User: What is the target?

Model: It is a VOC domain-containing protein, or possibly one domain of it.

User: The binder is an antibody Fv, and residues are numbered sequentially along each chain, not by an antibody scheme.

Target: MKRLWTIIGVDDVATSFRWYQTLLGLPPSQPAHDDFGQILDGDGTVLLCLHAWGEHDHPSLHSPAHATPGNGLLLFFRIDDFDAALERARTLVPVLDAEPGINPNTGTAEFALSDPDGYRVMISAQ

Starting binder: VH: EVQLVESGGGLVQPGGSLRLSCAASGYSISSHPIHWVRQAPGKGLEWVGYNYAGSGETNYNEKFKGRFTISSDKSKNTAYLQMNSLRAEDTAVYYCSRGGTVGKLDYWGQGTLVTVSS VL: DIQMTQSPSSLSASVGDRVTITCRASQAIDRLLAWYQQKPGKAPKLLIYSTYYLHTGVPSRFSGSGSGTDFTLTISSLQPEDFATYYCQESKDYPWTFGQGTKVEIK

A model of the two together, with the target as the first chain:
Amino acid sequence: MKRLWTIIGVDDVATSFRWYQTLLGLPPSQPAHDDFGQILDGDGTVLLCLHAWGEHDHPSLHSPAHATPGNGLLLFFRIDDFDAALERARTLVPVLDAEPGINPNTGTAEFALSDPDGYRVMISAQ
Amino acid sequence: EVQLVESGGGLVQPGGSLRLSCAASGYSISSHPIHWVRQAPGKGLEWVGYNYAGSGETNYNEKFKGRFTISSDKSKNTAYLQMNSLRAEDTAVYYCSRGGTVGKLDYWGQGTLVTVSS
Amino acid sequence: DIQMTQSPSSLSASVGDRVTITCRASQAIDRLLAWYQQKPGKAPKLLIYSTYYLHTGVPSRFSGSGSGTDFTLTISSLQPEDFATYYCQESKDYPWTFGQGTKVEIK
Repeated sequence: MKRLWTIIGVDDVATSFRWYQTLLGLPPSQPAHDDFGQILDGDGTVLLCLHAWGEHDHPSLHSPAHATPGNGLLLFFRIDDFDAALERARTLVPVLDAEPGINPNTGTAEFALSDPDGYRVMISAQ
Repeated sequence: EVQLVESGGGLVQPGGSLRLSCAASGYSISSHPIHWVRQAPGKGLEWVGYNYAGSGETNYNEKFKGRFTISSDKSKNTAYLQMNSLRAEDTAVYYCSRGGTVGKLDYWGQGTLVTVSS
Repeated sequence: DIQMTQSPSSLSASVGDRVTITCRASQAIDRLLAWYQQKPGKAPKLLIYSTYYLHTGVPSRFSGSGSGTDFTLTISSLQPEDFATYYCQESKDYPWTFGQGTKVEIK
């Protein structure tokens, strides 16, 4: 069995932690550390890791540079409560990056928004 | 706790030079750029430039290029603004600020006053 | 260079009023706009980034909206501590530029 741990650099771990918990409908909790947090699904699966920028063993997490981070990255969550996630997303942002629509290639509904650090996030129905 | 503290302001004659310091604590200046922003008395905010200590990259508002130099010392967690050929219109409070993602300036020092007068 | 124009330059309002400040960019800046509050003798404080995200610790009576070239800061119910000057700032292109400021005075 193989597992993926996606780690993104963020300006404020606590802020991003709450943002993703709200978006994904997860129980409120605190990140394990001030500089690192894991977003866990109900079964303990790691959905995303959040790491503060800084000098450490991961050079790709040292600093955001000047550009919006995540060029070439799309965080795509497929979830089982799409309509509820849409309502939660509207509490996080006043305007979505993409309003809900059916992807003609998959037949599933999807919408998109930007997180506090500018990472593009897409939510899809299963 | 992220803190930035400017120092080195004072009275200087036209044509003179001054070096300002921005001492950072609560984070490493290698992780976020340091921006310099100034405010003349009774006026608005004006961006001066930045230094990113991780790569040494700098960028300047063109109106200051050639007179101002922004640098850093990672071992002291400190950024510097060297100002040369000072003019009366350079009189301002100079702030340093931490640059975050999406171009936000999320933490600011208290500012240091530079007065250029005969 | 991008020019940022704020309006009004100043306003007077009573505690409890809804206050709206606008900022217009000379060209599209997407959502790359921040709002700062500055009280006399103090450094600016970040209120809002990316048009609508509240910085940590900022009261929920502050909100931001807009896109492209036209942006708005709203204070839903003005409080005595909100007496300050407000600045917008674009981060689309260097040099980064600020609006000229809006002074909010309490009647």

Where does it sit?

Model: Mostly on target loops, around Asp11, Trp53 to Glu55, Pro59 to Pro69, Val93 to Asp97, and Pro116 and Asp117, with Trp19 in a nearby helix. Every structure and binding effect here is computed, not measured.

User: The first mutant is heavy Val102 to Thr, in CDR-H3, where the valine rests against target Asp117. Is binding enhanced?

Model: Yes, it is predicted to be, and this becomes the reference, the best design so far. Thr102 only grazes target Thr68 and Pro116 to Gly118. Heavy Thr101 leaves target Pro64, but heavy Tyr50 meets Ala65, and heavy Tyr52 and light Tyr94 hydrogen-bond to the backbone of Ser63 and Ala65, respectively. A polar side chain may suit this acidic spot better.

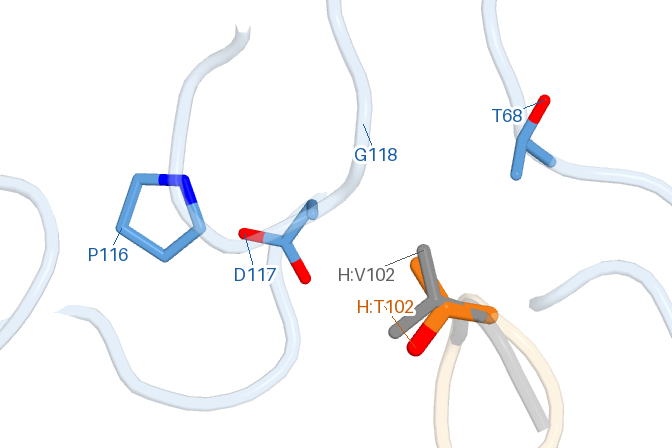
Heavy Val102 to Thr near target Thr68, Pro116, Asp117 and Gly118, with the old side chain gray, the new one orange and the target blue. Here and below, any dashes link polar atoms that lie close in one sampled model; the description keeps to bonds found in a majority of the models.

User: Next come heavy Tyr52 to Leu, light Arg31 to Asn and light Leu32 to Tyr. Tyr52 hydrogen-bonds to target Ser63, Arg31 forms a salt bridge with Asp97, and Leu32 brushes Thr68. Does this mutant bind more tightly?

Model: No, predicted binding is far weaker. Light Tyr32 gains a hydrogen bond to target Thr68, but Leu52 merely leans on Ser63 and Asn31 has no lasting contact. The lost polar pairings probably outweigh the gain.

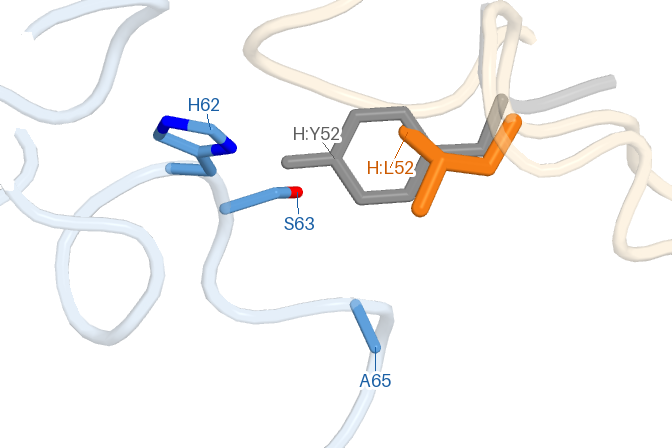
Heavy Tyr52 to Leu beside target His62, Ser63 and Ala65.

User: Evaluate heavy Thr101 to Asn, light Tyr49 to Ile and light Asp93 to Asn. Thr101 hydrogen-bonds to target Asp11 and Asp117 and nestles against Trp53 and Pro69. Tyr49 lies on Pro116, and Asp93 has no steady partner.

Model: It probably underperforms the reference by a wide margin, and the prediction finds no reliable placement. Disturbing the well-connected Thr101 is a plausible cause, though the swaps cannot be separated.

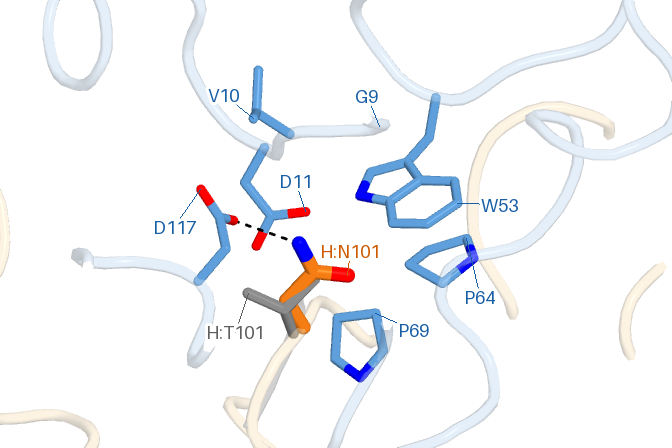
Heavy Thr101 to Asn among target residues including Asp11, Trp53 and Asp117.

User: Do heavy Gly54 to Leu, heavy Gly100 to His and light Thr56 to Val leave binding intact? The originals only skim the target: Gly54 at His62, Gly100 at Asp11, and Thr56 at Asp12 and Thr15.

Model: No, they are predicted to impair it severely, leaving no dependable binding mode. Such faint contacts don't explain that, but the glycines may permit loop shapes or close approaches that larger residues prevent.

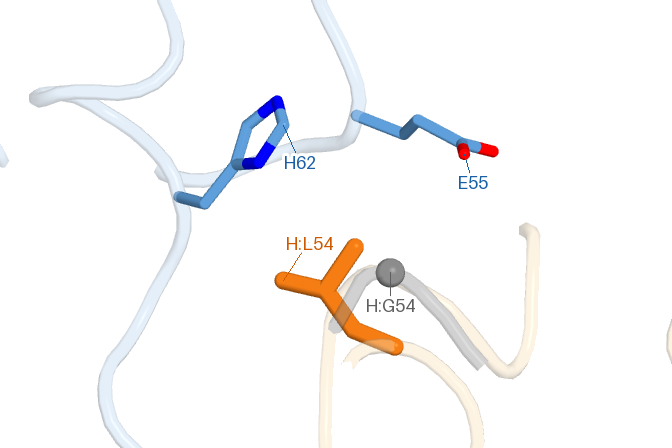
Heavy Gly54 to Leu near target Glu55 and His62.

User: Light Tyr53, in CDR-L2, hydrogen-bonds to target Trp19 and the Ser114 backbone and lies against Asp115 and Pro116. Is binding enhanced by Tyr53 to Val?

Model: No, it is greatly diminished in the prediction. Valine keeps only the Pro116 contact. It seems too short to fill the space and has no hydroxyl for the hydrogen bonds.

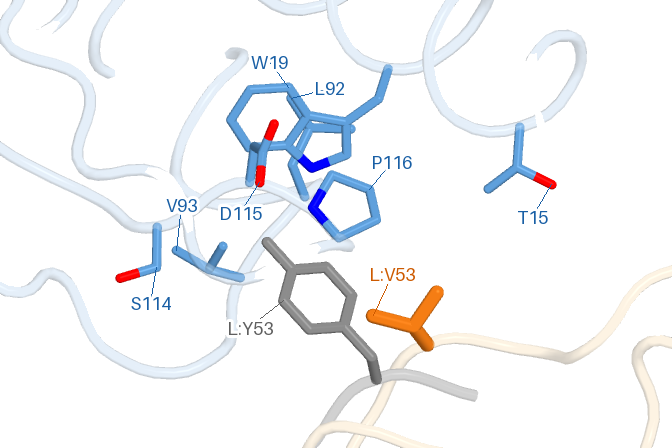
Light Tyr53 to Val with target residues including Trp19, Ser114, Asp115 and Pro116.

User: Take heavy Gly100 to Arg, heavy Thr101 to Asp and light Tyr52 to Phe. Gly100 grazes target Asp11, Thr101 links Asp11 and Asp117, and Tyr52 covers Val93 and Pro94. Is binding tighter?

Model: No, it is expected to be much weaker, and where the binder sits becomes uncertain. A carboxylate between two target aspartates would probably be repelled, though the other swaps may contribute.

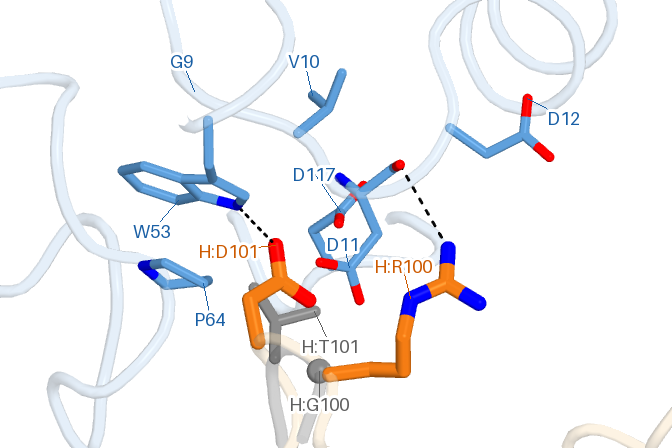
Heavy Thr101 to Asp and Gly100 to Arg near target residues including Asp11, Asp12 and Asp117.

User: Evaluate heavy Pro33 to Tyr, light Arg31 to Lys and light Tyr94 to Thr. Pro33 brushes target Ala65, Arg31 pairs with Asp97, and Tyr94 bonds to the Ala65 backbone and touches His66.

Model: It probably falls far short of the reference. Lys31 keeps the salt bridge and adds a hydrogen bond to target Ser114, and Tyr33 bonds to the Ala65 backbone. But Thr94 loses contact, heavy Tyr50 leaves Ala65, and heavy Tyr52 loses its Ser63 bond. The grip on that target loop seems to suffer overall.

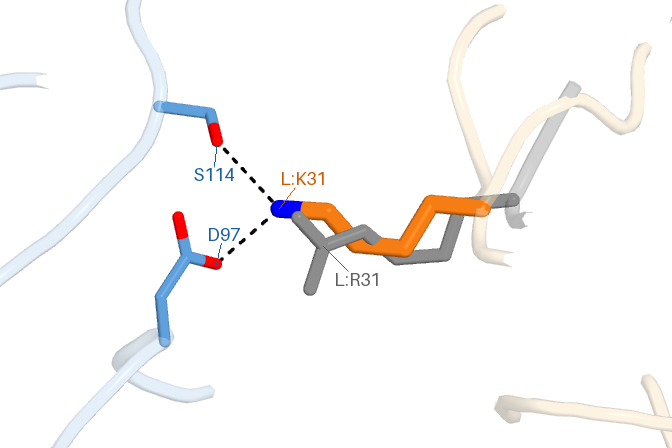
Light Arg31 to Lys beside target Asp97 and Ser114.

User: Heavy His32, in CDR-H1, now touches target Asp11, Trp53 and Ser63 only lightly. Does His32 to Arg leave binding intact?

Model: Yes, and it improves predicted binding, so this is the new reference. Arg32 lies against Asp11, forms a salt bridge with it and hydrogen-bonds to its backbone. Its length and dependable positive charge likely suit the aspartate better than a mostly neutral histidine does.

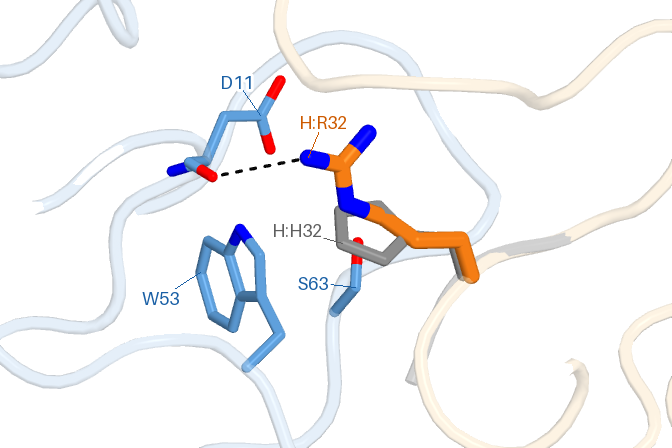
Heavy His32 to Arg with target Asp11, Trp53 and Ser63.

User: Is binding enhanced by heavy Arg32 to Asn, heavy Tyr50 to Phe and light Tyr52 to Glu? Arg32 holds target Asp11, Tyr50 rests on Ala65, and Tyr52 covers Val93 to Val95.

Model: No, predicted binding is sharply diminished, with no trustworthy arrangement of the complex. Asparagine cannot form the salt bridge, and glutamate would bring charge to a nonpolar patch near target Asp97. Either could be costly.

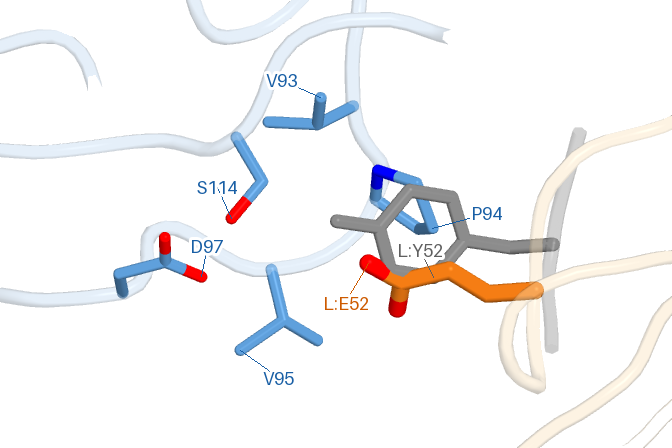
Light Tyr52 to Glu near target Val93, Pro94, Val95, Asp97 and Ser114.

User: Consider heavy Tyr50 to Ile, light Ser91 to Met and light Trp96 to Met. Tyr50 rests on target Ala65, while Ser91 grazes Ala67 and Trp96 grazes Ala65. Is binding tighter?

Model: No, modelled binding is weaker. Ile50 loses contact, both methionines just brush target His66, and heavy Tyr52 trades Ser63 for the His66 backbone. A salt bridge from heavy Lys74 to target Glu55 also goes. Removing two aromatics may reshape the surface that supports the target loop.

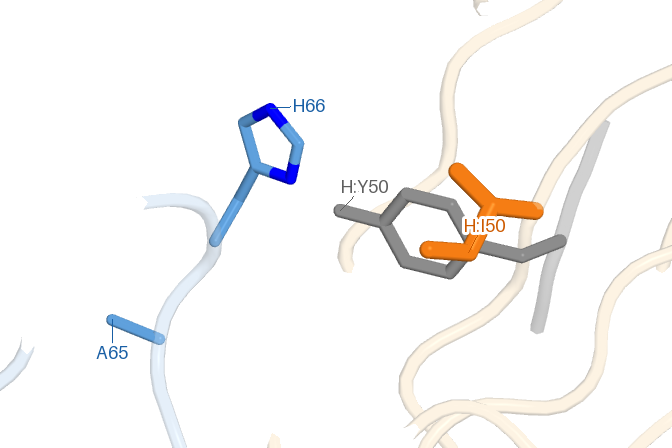
Heavy Tyr50 to Ile near target Ala65 and His66.

User: Evaluate heavy Tyr52 to Asn, heavy Ser55 to Tyr and light Tyr49 to His. Tyr52 bonds to the target's Ser63 backbone, Ser55 has no regular contact, and Tyr49 lies on Pro116.

Model: It probably outperforms the reference, and all three swaps carry forward. Asn52 hydrogen-bonds to target Ser63 and the Pro64 backbone. Tyr55 takes over the Ser63 backbone bond and lies against Ser63 and Ala65. His49 only skims Pro116, and heavy Tyr50 and light Tyr94 lose their links to Ala65. The two CDR-H2 residues may hold the loop better together, but no swap is tested alone.

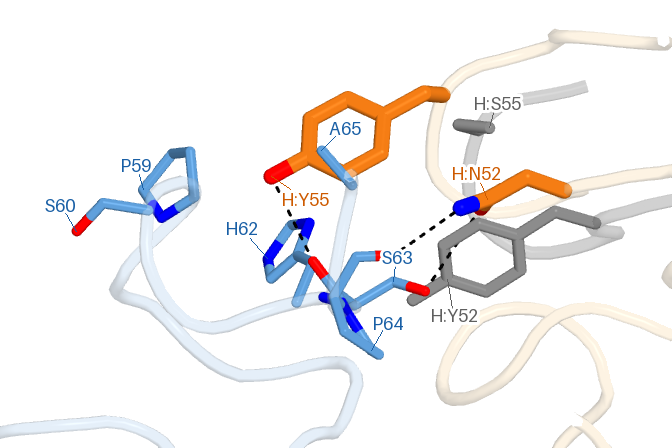
Heavy Tyr52 to Asn and Ser55 to Tyr along the target loop from Pro59 to Ala65.

User: Do heavy Ser30 to Asn, Ser31 to Leu and Thr101 to Lys leave binding intact? Ser30 hydrogen-bonds to target Glu55, Ser31 contacts Trp53 and Ser63, and Thr101 links Asp11 and Asp117.

Model: No, they are predicted to impair it badly, and no convincing complex emerges. Lysine complements the aspartates in charge but may be too long for this niche. Enlarging the serines could also hurt.

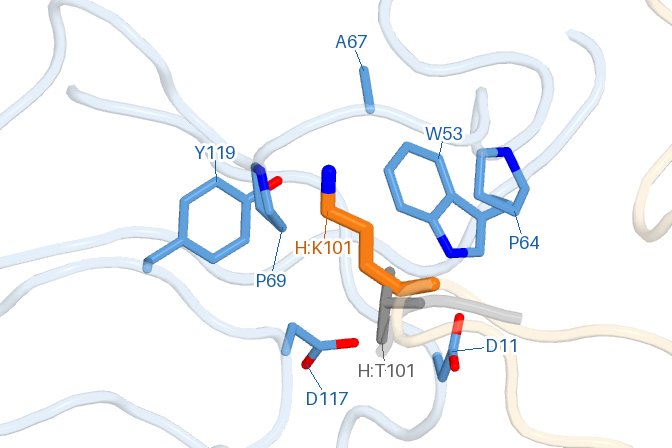
Heavy Thr101 to Lys among target residues including Asp11, Trp53, Pro69 and Asp117.

User: Is binding enhanced by heavy Thr101 to Ile, heavy Gly103 to Arg and light Thr56 to Ser? Thr101 bonds to those same aspartates, Gly103 grazes target Ala67, and Thr56 grazes Asp12 and Thr15.

Model: No, it is expected to be greatly diminished, and the binder's position is unresolved. Isoleucine has threonine's branching but no hydroxyl to offer the aspartates, and arginine may crowd CDR-H3.

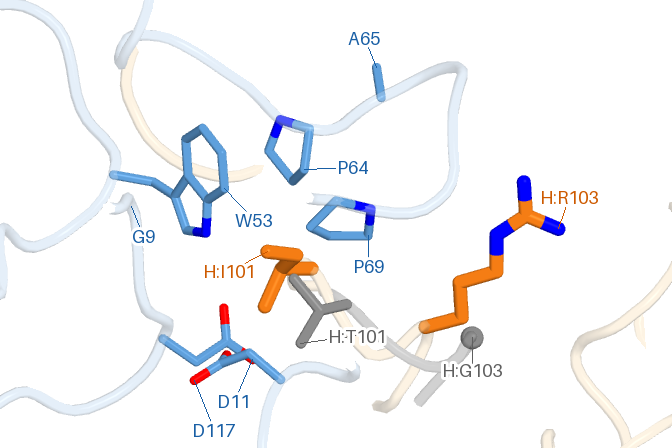
Heavy Thr101 to Ile and Gly103 to Arg near target residues including Asp11, Ala65 and Asp117.

User: What about heavy Gly103 to Met, heavy Lys104 to Arg and light Ser91 to Leu? Gly103 and Ser91 skim target Ala67, and Lys104 forms a salt bridge with Asp11. Is binding tighter?

Model: No, computed binding is far weaker. Arg104 keeps the bridge, Met103 brushes target His66 and Ala67, and Leu91 loses touch. Heavy Thr101 no longer sits snugly against Asp11 and Trp53, and heavy Arg32 leaves Pro64. The added bulk may push CDR-H3 out of place.

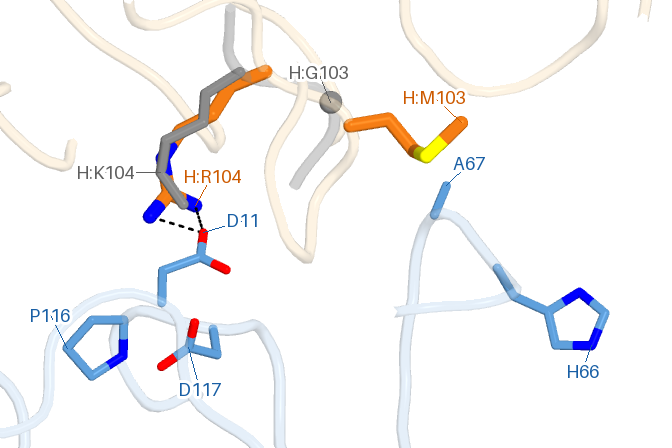
Heavy Lys104 to Arg and Gly103 to Met with target Asp11, His66, Ala67, Pro116 and Asp117.

User: Evaluate light Tyr53 to Phe. The tyrosine still hydrogen-bonds to target Trp19 and Ser114 and lies against Asp115 and Pro116.

Model: It probably underperforms the reference. Phe53 contacts target Thr15 and Pro116 but makes neither hydrogen bond. The drop is milder than with valine on an earlier reference, which suggests that both ring and hydroxyl contribute.

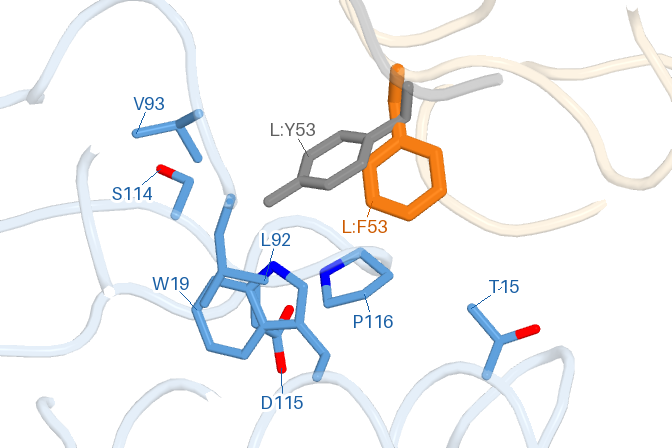
Light Tyr53 to Phe with target residues including Thr15, Trp19, Ser114 and Pro116.

User: Which design is best overall?

Model: The one with heavy Arg32, Asn52, Tyr55 and Thr102, plus light His49. It is predicted to bind far better than the start, and its modelled interface is confident.

Final binder: VH: EVQLVESGGGLVQPGGSLRLSCAASGYSISSRPIHWVRQAPGKGLEWVGYNNAGYGETNYNEKFKGRFTISSDKSKNTAYLQMNSLRAEDTAVYYCSRGGTTGKLDYWGQGTLVTVSS VL: DIQMTQSPSSLSASVGDRVTITCRASQAIDRLLAWYQQKPGKAPKLLIHSTYYLHTGVPSRFSGSGSGTDFTLTISSLQPEDFATYYCQESKDYPWTFGQGTKVEIK

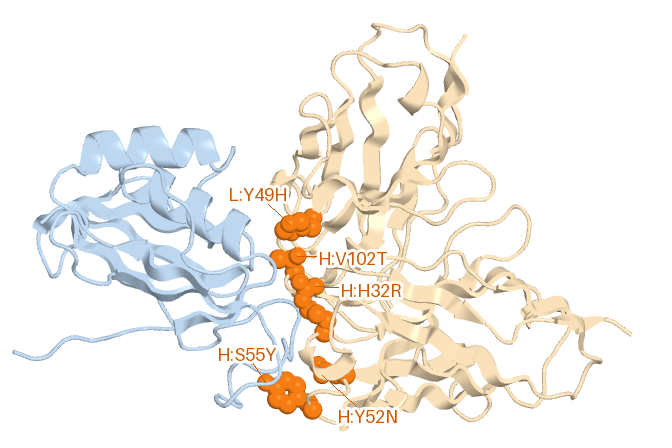
The whole final complex, with the target pale blue, the binder pale orange and the side chains that differ from the start as orange spheres.

User: What does this target want from a binder?

Model: The predictions favor positive charge from heavy Arg32 and Lys104 at target Asp11, and from light Arg31 at Asp97. They favor small hydroxyl-bearing residues at heavy 101 and 102, by target Asp11 and Asp117. The target's Ser63 to Ala65 loop suits hydrogen-bond donors and a ring, as heavy Asn52 and Tyr55 provide, while heavy Ser30 and Ser31 cover Glu55 and Trp53. Light 53 needs a tyrosine to reach target Trp19 and Ser114, and light Tyr52 gives Val93 and Pro94 an aromatic partner.

They disfavor removing the hydroxyl or ring at light 53. They also argue against replacing heavy Thr101, enlarging heavy Gly54, Gly100 or Gly103, and placing acids near the target's aspartates, though those warnings rest on mutants with several swaps at once.